# Side-chain replacements in an antibody Fv against valine--tRNA ligase

The target is valine--tRNA ligase from Gammaproteobacteria.

Target sequence, possibly a single domain of the enzyme: MDGAELLIPMAGFIDKDAEIARLAKEMAKLDGEIAAIEGKLSNEGFVSRAPEAVVAKERDRLAACKEGKVKLQEQQATIAAL

Starting Fv, with heavy (HC) and light (LC) chains each numbered sequentially: VH: EVQLVESGGGLVQPGGSLRLSCAASGFTFNNYDIHWVRQAPGKGLEWVAYIDPYAGFTSYADSVKGRFTISADTSKNTAYLQMNSLRAEDTAVYYCARGSWLLGGAIDYWGQGTLVTVSS VL: DIQMTQSPSSLSASVGDRVTITCRASQSDSYIDAWYQQKPGKAPKLLIYSVKNLQSGVPSRFSGSRSGTDFTLTISSLQPEDFATYYCQQNYGLTFTFGQGTKVEIK

Modelled complex:
Amino acid sequence: MDGAELLIPMAGFIDKDAEIARLAKEMAKLDGEIAAIEGKLSNEGFVSRAPEAVVAKERDRLAACKEGKVKLQEQQATIAAL
Amino acid sequence: EVQLVESGGGLVQPGGSLRLSCAASGFTFNNYDIHWVRQAPGKGLEWVAYIDPYAGFTSYADSVKGRFTISADTSKNTAYLQMNSLRAEDTAVYYCARGSWLLGGAIDYWGQGTLVTVSS
Amino acid sequence: DIQMTQSPSSLSASVGDRVTITCRASQSDSYIDAWYQQKPGKAPKLLIYSVKNLQSGVPSRFSGSRSGTDFTLTISSLQPEDFATYYCQQNYGLTFTFGQGTKVEIK
């Protein structure tokens, strides 16, 4: 890992700030997705009339987005503590 | 900015087929529904169909069931309306539009429309 | 599909007038009530969603309300730029229906 080791400490400090910003951007994207799915699932007409499999797919998507956001929050906290 | 650009309109004979495209940009395609809404000359708005691009789920107005197919290619951020067995009463401006469940399912952005004329 | 009756089909009013447009659904359990404005040669524009919520950038003179199966768009003080056709829309999950439209003409 020639040159990469010398860049990693300096790029690691620069990458730390860039990585925190990247994670914040990814979390913001998930927030938008979560809000959209929650909007759909709060609509009584959609939930009561759509096929049960379609509603279940949206509920699974919501759970996956929320879990993904928690993981990104943990990663951001770990990097910030360095 | 949110943009929806329709294409593929034109003149077609009764019984013919036409495929409309809706190129979307400026938003996360999978988070929104895509609608087709048509307006015959001098007439009101008529909802045609929508697709949930993430689930691939579709819904159609009774007037087009069995003749029209809505689809999406999420890798291209594009929705399509395949129109078969076209009739004179299908003559309209066809709008592509975005449905937002953040707004209770309301249609918040519209394209400029593409004209479909079905005439002998 | 759900039947909607929008009234009036047209009206004439002066600048400053209060204008009311009504949609009546054939069923009482509508969940989505939106209003759209369309000017000649232009695509429609969302005004109101979920009965009474103003879309961003829509002037506060526009308001929406619901009483039973009647859904109302009100323009509190008509302006020259409000000359347009207005459509209500309802959604019962999987299907969408527009009213027939109301053309508002400025005297």
């Amino acid at each position: 890992m020639d040159g990469a080791e010398l860049l990693i400490p300096m790029a690691g400090f620069i990458d730390k700030d860039a990585e925190i910003a990247r994670l914040a951007k990814e979390m913001a994207k998930l927030d938008g997705e979560i809000a959209a799915i929650e909007g759909k699932l709060s609509n009584e007409g959609f939930v009561s009339r759509a096929p049960e499999a379609v509603v279940a797919k949206e509920r699974d998507r919501l759970a996956a987005c929320k879990e993904g956001k928690v993981k990104l929050q943990e990663q951001q906290a770990t990097i910030a503590a360095l | 900015e949110v943009q929806l650009v329709e294409s593929g309109g034109g003149l077609v004979q009764p019984g013919g087929s036409l495929r409309l495209s809706c190129a979307a940009s400026g938003f996360t395609f999978n988070n929104y529904d895509i609608h087709w809404v048509r307006q015959a000359p001098g007439k009101g708005l008529e909802w045609v169909a929508y697709i949930d691009p993430y689930a691939g789920f579709t819904s159609y107005a009774d007037s087009v069931k069995g003749r029209f197919t809505i689809s999406a290619d999420t890798s291209k951020n594009t929705a399509y309306l395949q129109m078969n067995s076209l009739r004179a009463e299908d003559t309209a401006v066809y709008y592509c539009a975005r449905g937002s469940w953040l707004l209770g399912g309301a249609i918040d952005y519209w394209g400029q429309g593409t004209l479909v004329t079905v005439s002998s | 599909d759900i039947q909607m009756t929008q009234s009036p089909s047209s009206l004439s009013a002066s600048v400053g007038d209060r204008v009311t447009i009504t949609c009546r659904a054939s069923q009482s359990d509508s969940y989505i009530d939106a209003w759209y404005q369309q000017k000649p040669g232009k695509a429609p524009k969302l005004l109101i969603y979920s009965v009474k919520n103003l879309q961003s950038g829509v002037p506060s003179r526009f308001s929406g309300s619901r009483s039973g199966t009647d859904f109302t768009l009100t323009i509190s003080s008509l302006q020259p730029e409000d000359f347009a056709t207005y459509y209500c829309q309802q959604n019962y999950g999987l299907t969408f229906t527009f009213g027939q439209g109301t053309k508002v003409e400025i005297k």

All structures and binding effects described here are computed, and none is an experimental observation.

## LC Y31->K

The first mutant puts lysine in place of LC Y31, a CDR-L1 residue lying against target E44 and G45. Predicted binding is essentially unchanged, and the starting design remains the parent, the best design so far. The lysine finds no steady partner, while LC N91 gains a hydrogen bond to target N43. The ring's contact seems either dispensable or offset by that bond.

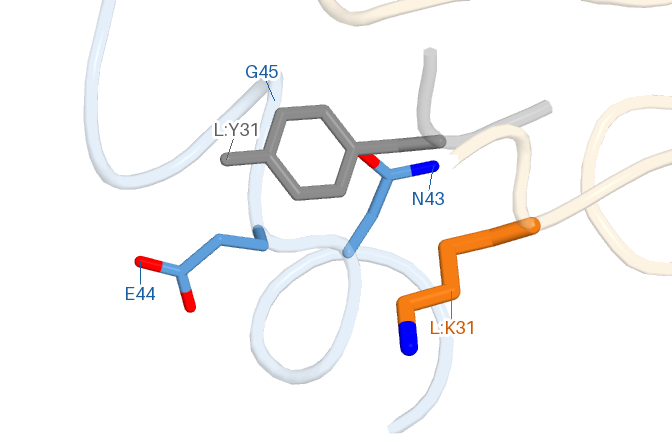
LC Y31->K near target N43, E44 and G45, with the old side chain gray, the new one orange and target residues blue. Here and below, any dashes link polar atoms that lie close in one sampled model; a bond that most other predictions lack is treated as absent in the text.

## HC N31->D + HC Y54->R

HC N31 in CDR-H1 touches target E33 and hydrogen-bonds to R61, while HC Y54 in CDR-H2 rests on target K57 and R61. With both replaced, the modelled interaction gets weaker. The mutant cannot be placed reliably, but charge repulsion is a plausible cause: aspartate would approach a glutamate, and arginine two basic residues.

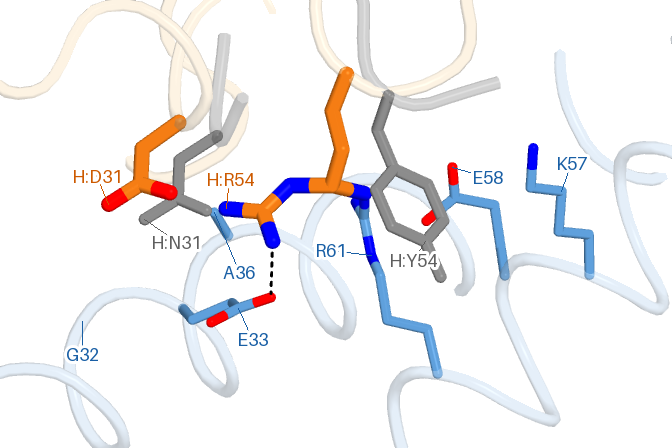
HC N31->D + HC Y54->R, with target E33, K57 and R61 among the residues drawn.

## HC D52->T + HC A55->G + LC G93->Q

HC D52 forms a salt bridge with target K40, despite sitting near E58. HC A55 grazes target K57, and LC G93 lightly meets target G45, F46 and R49. Computed binding goes down sharply, leaving no dependable model of the complex. Losing the carboxylate that pairs with K40 could explain this, as could crowding at LC 93.

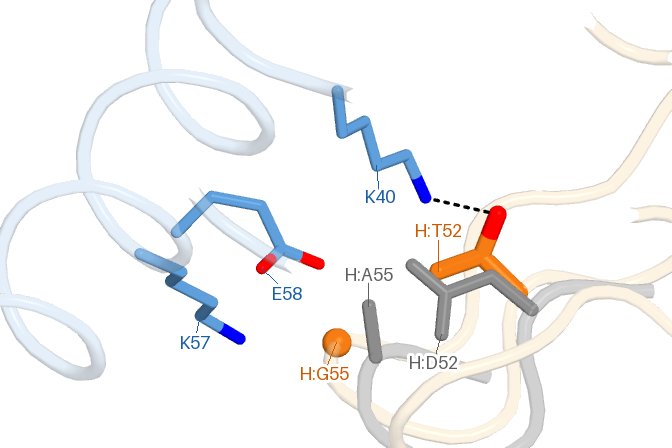
HC D52->T + HC A55->G beside target K40, K57 and E58.

## LC L94->I

LC L94 in CDR-L3 lies against target R49 and A50. Exchanging it for its isomer is predicted to improve binding, and this mutant becomes the parent. Isoleucine keeps both contacts and adds target F46, while HC W101 shifts from target G39 to A36. Branching closer to the backbone probably fits this patch better, with no change in volume or charge.

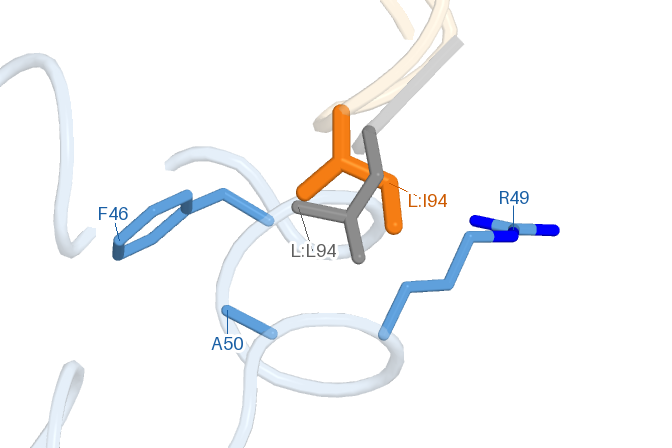
LC L94->I against target F46, R49 and A50.

## LC Y31->S + LC G93->V

In the new parent, LC Y31 has no steady contact and LC G93 just reaches target N43, G45 and F46. The mutant ranks far worse. Valine settles against G45 and F46, and HC N31 gains target A36. However, LC Y92 loses its hydrogen bond to target R49, LC I94 loses A50, and HC W101 loses A36. A side chain at LC 93 may push neighboring residues out of position.

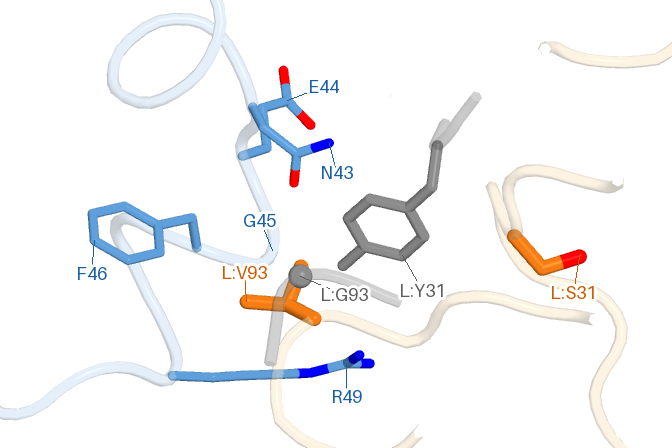
LC Y31->S + LC G93->V with target N43, E44, G45, F46 and R49.

## HC A55->D

HC A55 makes only glancing contact with target V54, K57 and E58. Aspartate leaves computed binding about level and is not kept. Its charge sits near that of E58, and HC Y54 loses a backbone hydrogen bond to K57, while HC W101 trades target A36 for G39 and F46. These gains and losses may cancel.

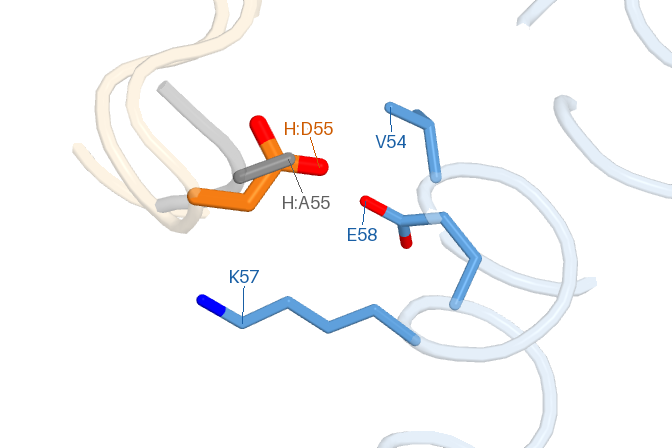
HC A55->D near target V54, K57 and E58.

## HC N31->E + HC F57->M

HC N31 contacts target E33 and R61, and the ring of HC F57 covers target P51 and V54. Predicted binding is greatly reduced, and the mutant's position on the target is uncertain. Glutamate may be repelled by E33, and flexible methionine may cover the nonpolar patch less well than a ring.

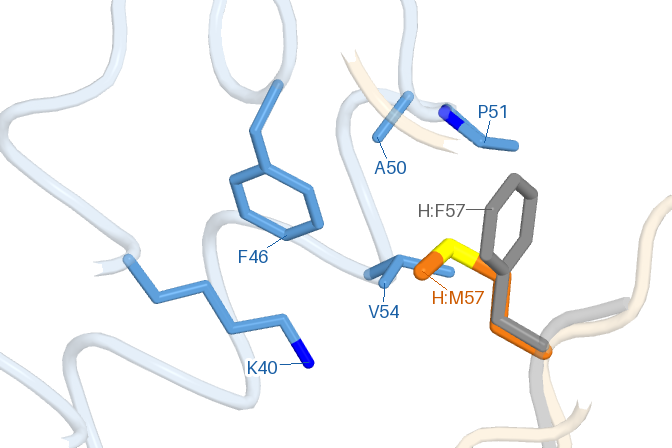
HC F57->M with target K40, F46, A50, P51 and V54.

## HC Y54->E + HC W101->I + LC S30->N

HC Y54 lies along target K57 and R61, HC W101 in CDR-H3 spans target A36, K40 and N43, and LC S30 hydrogen-bonds to target E44. The modelled interaction gets much weaker. No trustworthy arrangement emerges, but removing two large aromatic groups probably sacrifices more packing than any attraction between glutamate and the basic residues can repay.

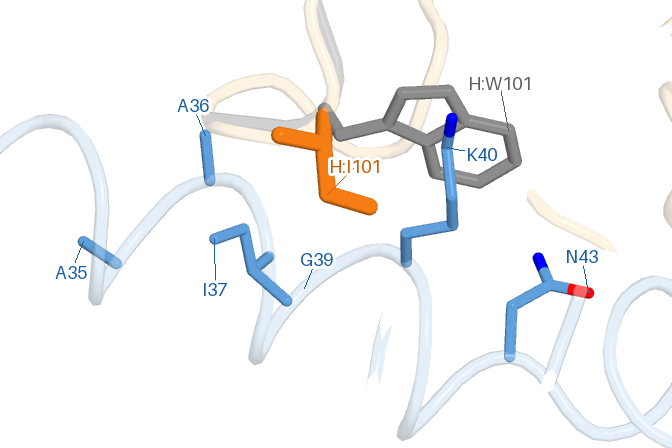
HC W101->I laid onto the parent's pose, with target A36, G39, K40 and N43 among its neighbors.

## HC F57->Y + HC G105->S

HC F57 sits on target P51 and V54, whereas HC G105 has no regular partner on the target. This pair is predicted to impair binding severely. Tyrosine keeps the same contacts, serine makes no steady ones, and HC W101 moves from target A36 to F46. The contacts do not explain so large a loss; a poorly accommodated hydroxyl or an altered CDR-H3 shape might.

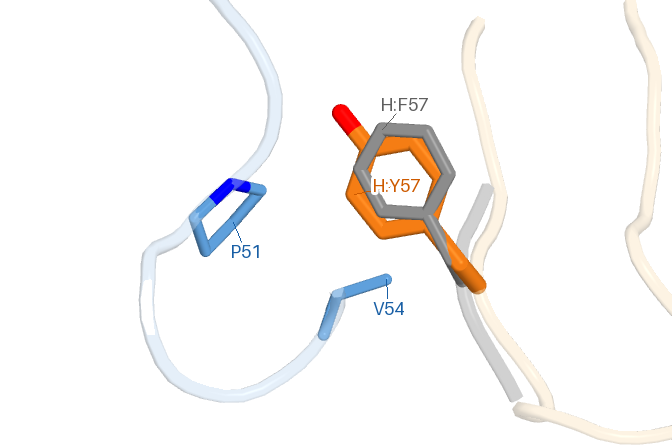
HC F57->Y over target P51 and V54.

## LC Y31->L + LC G93->L

LC Y31 lacks a stable contact in the parent, and LC G93 skims target N43, G45 and F46. With leucine at both sites, computed binding goes down steeply and no reliable complex is obtained. Every mutant that enlarges LC G93 has fared badly, suggesting a need for glycine's small size or backbone freedom, although each also carries other replacements.

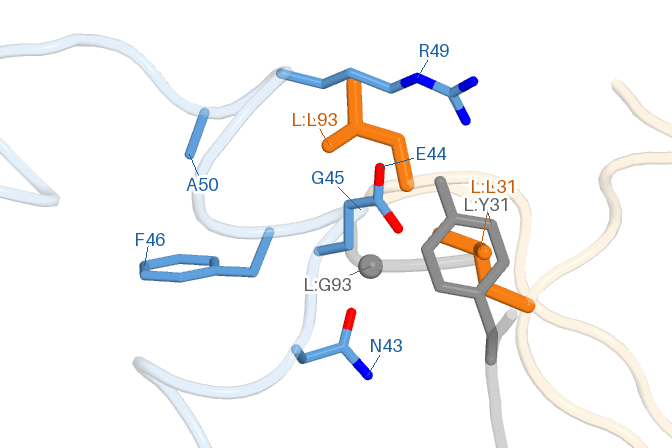
LC Y31->L + LC G93->L beside target N43 to F46, R49 and A50.

## HC D33->E + LC S30->A + LC I94->H

HC D33 forms a salt bridge with target K40, LC S30 hydrogen-bonds to target E44, and LC I94 touches target F46, R49 and A50. The mutant ranks far below the parent. The salt bridge survives, and histidine keeps the packing while adding a hydrogen bond to the F46 backbone, but the bond to E44 disappears. That loss, strain from the longer acid or the cost of burying a polar ring could each outweigh the new bond.

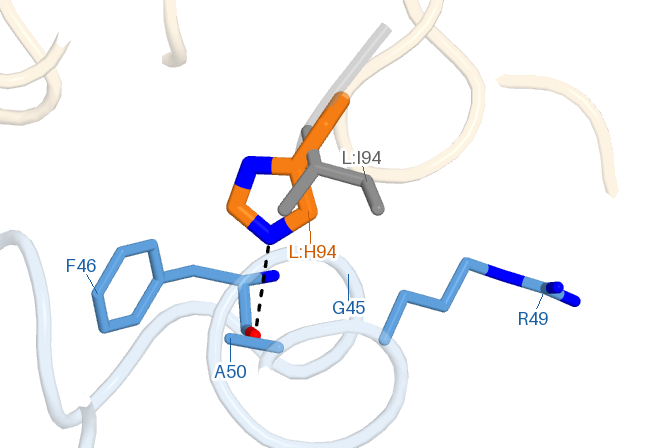
LC I94->H with target G45, F46, R49 and A50.

## HC N30->W + LC Y92->G

HC N30 makes a backbone hydrogen bond to target R61, and LC Y92 both leans on and hydrogen-bonds to target R49. Predicted binding is about the same, so the parent stays. Tryptophan only brushes R61, while glycine bonds to R49 through its backbone. Tolerance of such drastic size changes suggests that neither original side chain is essential.

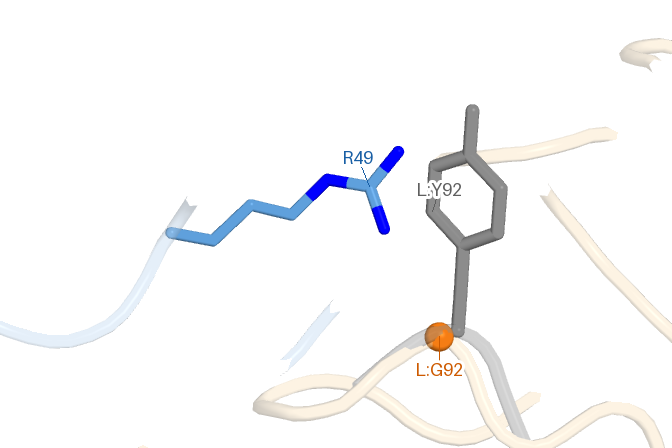
LC Y92->G next to target R49.

## HC Y54->H + HC F57->Y

HC Y54 contacts target K57 and R61, with a backbone hydrogen bond to the former, and HC F57 covers target P51 and V54. Here predicted binding is reduced. Histidine retains only R61, while the new tyrosine keeps both nonpolar partners. Losing K57 is a likely cost, though HC F57->Y has now appeared in two weakened mutants and may contribute.

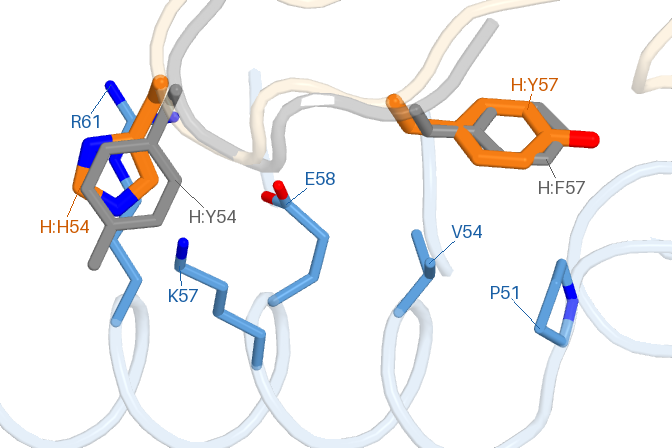
HC Y54->H + HC F57->Y with target P51, V54, K57, E58 and R61.

## HC L102->T + LC T95->I

HC L102 rests on target A35 and A36, and LC T95 has no consistent target contact. The modelled interaction gets stronger, and both replacements pass into the parent. Threonine touches only A35, and isoleucine finds no steady partner. HC W101 exchanges target A36 for G39, and LC Y92 loses its hydrogen bond to target R49. These contacts leave the gain unexplained; either replacement might help its loop sit better.

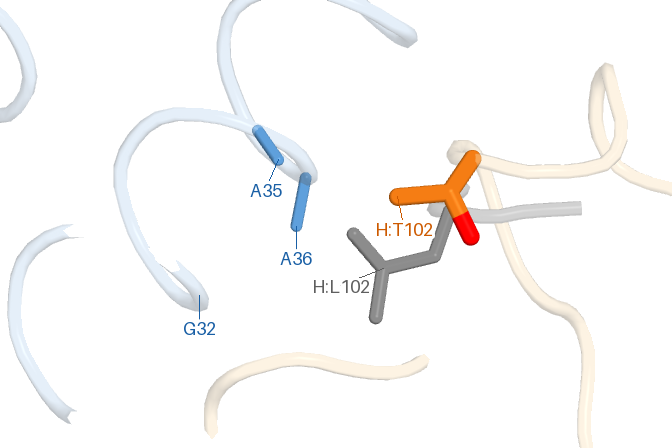
HC L102->T facing target G32, A35 and A36.

## HC N31->H + HC W101->H + LC I94->W

HC N31 engages target E33 and R61, HC W101 now covers target G39, K40 and N43, and LC I94 meets target R49 and A50. The three replacements are predicted to impair binding heavily, and the resulting geometry is unreliable. Histidine may cover too little of the helix at HC 101, while tryptophan may overfill the space at LC 94.

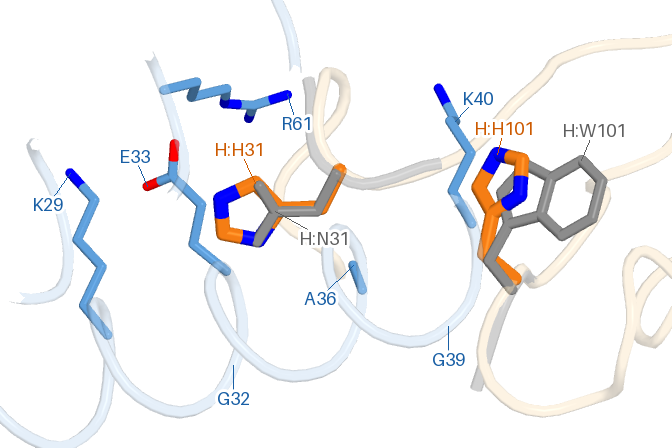
HC N31->H + HC W101->H, with target residues including E33, G39, K40 and R61.

## HC Y50->F + HC A55->D + HC G56->D

Within CDR-H2, HC Y50 grazes target F46, HC A55 lightly meets target K57 and E58, and HC G56 has no steady partner. Computed binding goes up, making this mutant the parent. HC D55 lies against K57, though still near the like charge of E58, and the other two make no lasting contact. Added negative charge may suit K57, but HC A55->D alone was neutral in an earlier parent, so the gain probably depends on the accompanying or intervening replacements.

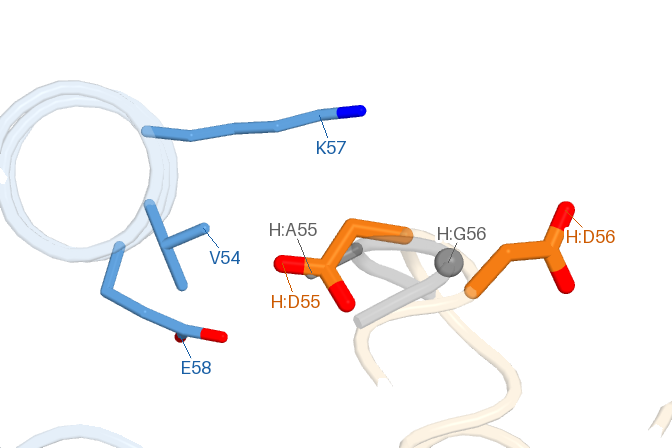
HC A55->D + HC G56->D near target V54, K57 and E58.

## LC I94->F

LC I94 sits against target R49 and A50. With phenylalanine as the sole replacement, the design ranks far worse. The ring touches the same two residues, so the contacts alone give no reason. Shape is the likely issue, since isoleucine outperforms leucine and every mutant with a ring here does poorly.

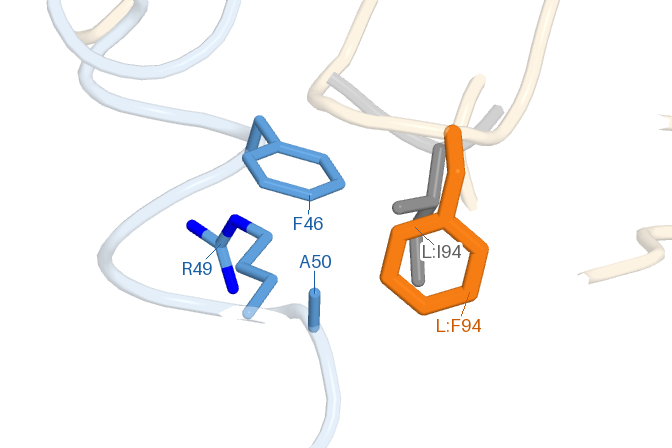
LC I94->F against target F46, R49 and A50.

## LC I32->N

LC I32 in CDR-L1 makes marginal contact with target N43. Predicted binding is effectively unchanged, and the parent is retained. Asparagine reaches N43 just as faintly, suggesting that this position contributes little with either side chain.

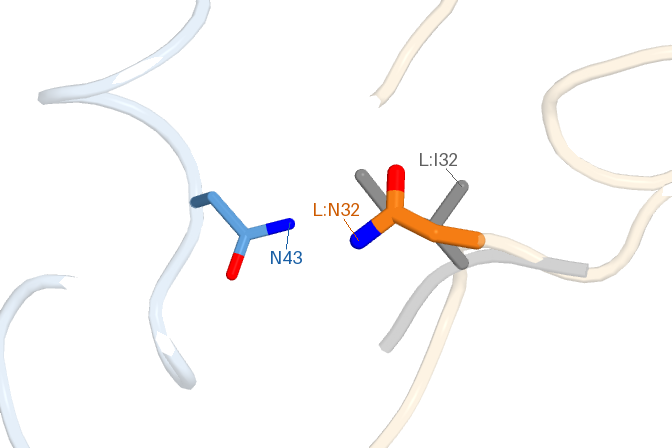
LC I32->N beside target N43.

## The final design and what the target favors

The best design carries HC Y50->F + HC A55->D + HC G56->D + HC L102->T + LC L94->I + LC T95->I. Its predicted binding is greatly improved over the start, and its interface is modelled with confidence.

Final sequences: VH: EVQLVESGGGLVQPGGSLRLSCAASGFTFNNYDIHWVRQAPGKGLEWVAFIDPYDDFTSYADSVKGRFTISADTSKNTAYLQMNSLRAEDTAVYYCARGSWTLGGAIDYWGQGTLVTVSS VL: DIQMTQSPSSLSASVGDRVTITCRASQSDSYIDAWYQQKPGKAPKLLIYSVKNLQSGVPSRFSGSRSGTDFTLTISSLQPEDFATYYCQQNYGIIFTFGQGTKVEIK

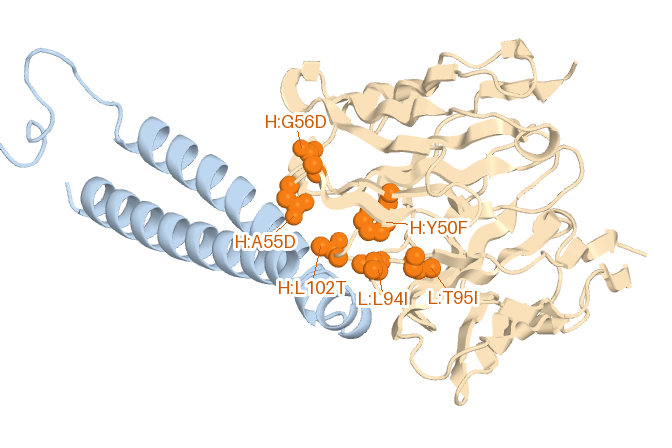
The final complex, with the target pale blue, the binder pale orange and side chains that differ from the start as orange spheres.

The predictions favor a binder that combines acidic partners for target K40 with broad aromatic packing. HC D33 and HC D52 supply the salt bridges. HC W101 covers target G39, K40 and N43, HC Y54 lies along K57 and R61, and HC F57 covers P51 and V54. Neutral, polar HC N31 suits a site between oppositely charged target E33 and R61. These preferences are inferred from contacts and combined replacements, so their individual weights are uncertain.

The clearest preference is for isoleucine at LC 94, against target R49 and A50. In the final model, R49 also meets LC Y92 and forms a salt bridge with LC D29. HC T102 with LC I95, and HC F50 with HC D55 and HC D56, are favored as groups, while LC 31, LC 32, LC 92 and HC 30 tolerate some change.

The predictions argue against rings at LC 94, side chains at LC 93, acids at HC 31, and giving up the existing aromatics at HC 54, 57 and 101. Keeping or adding a contact does not guarantee better computed binding, because the shape of the side chain appears to matter as well.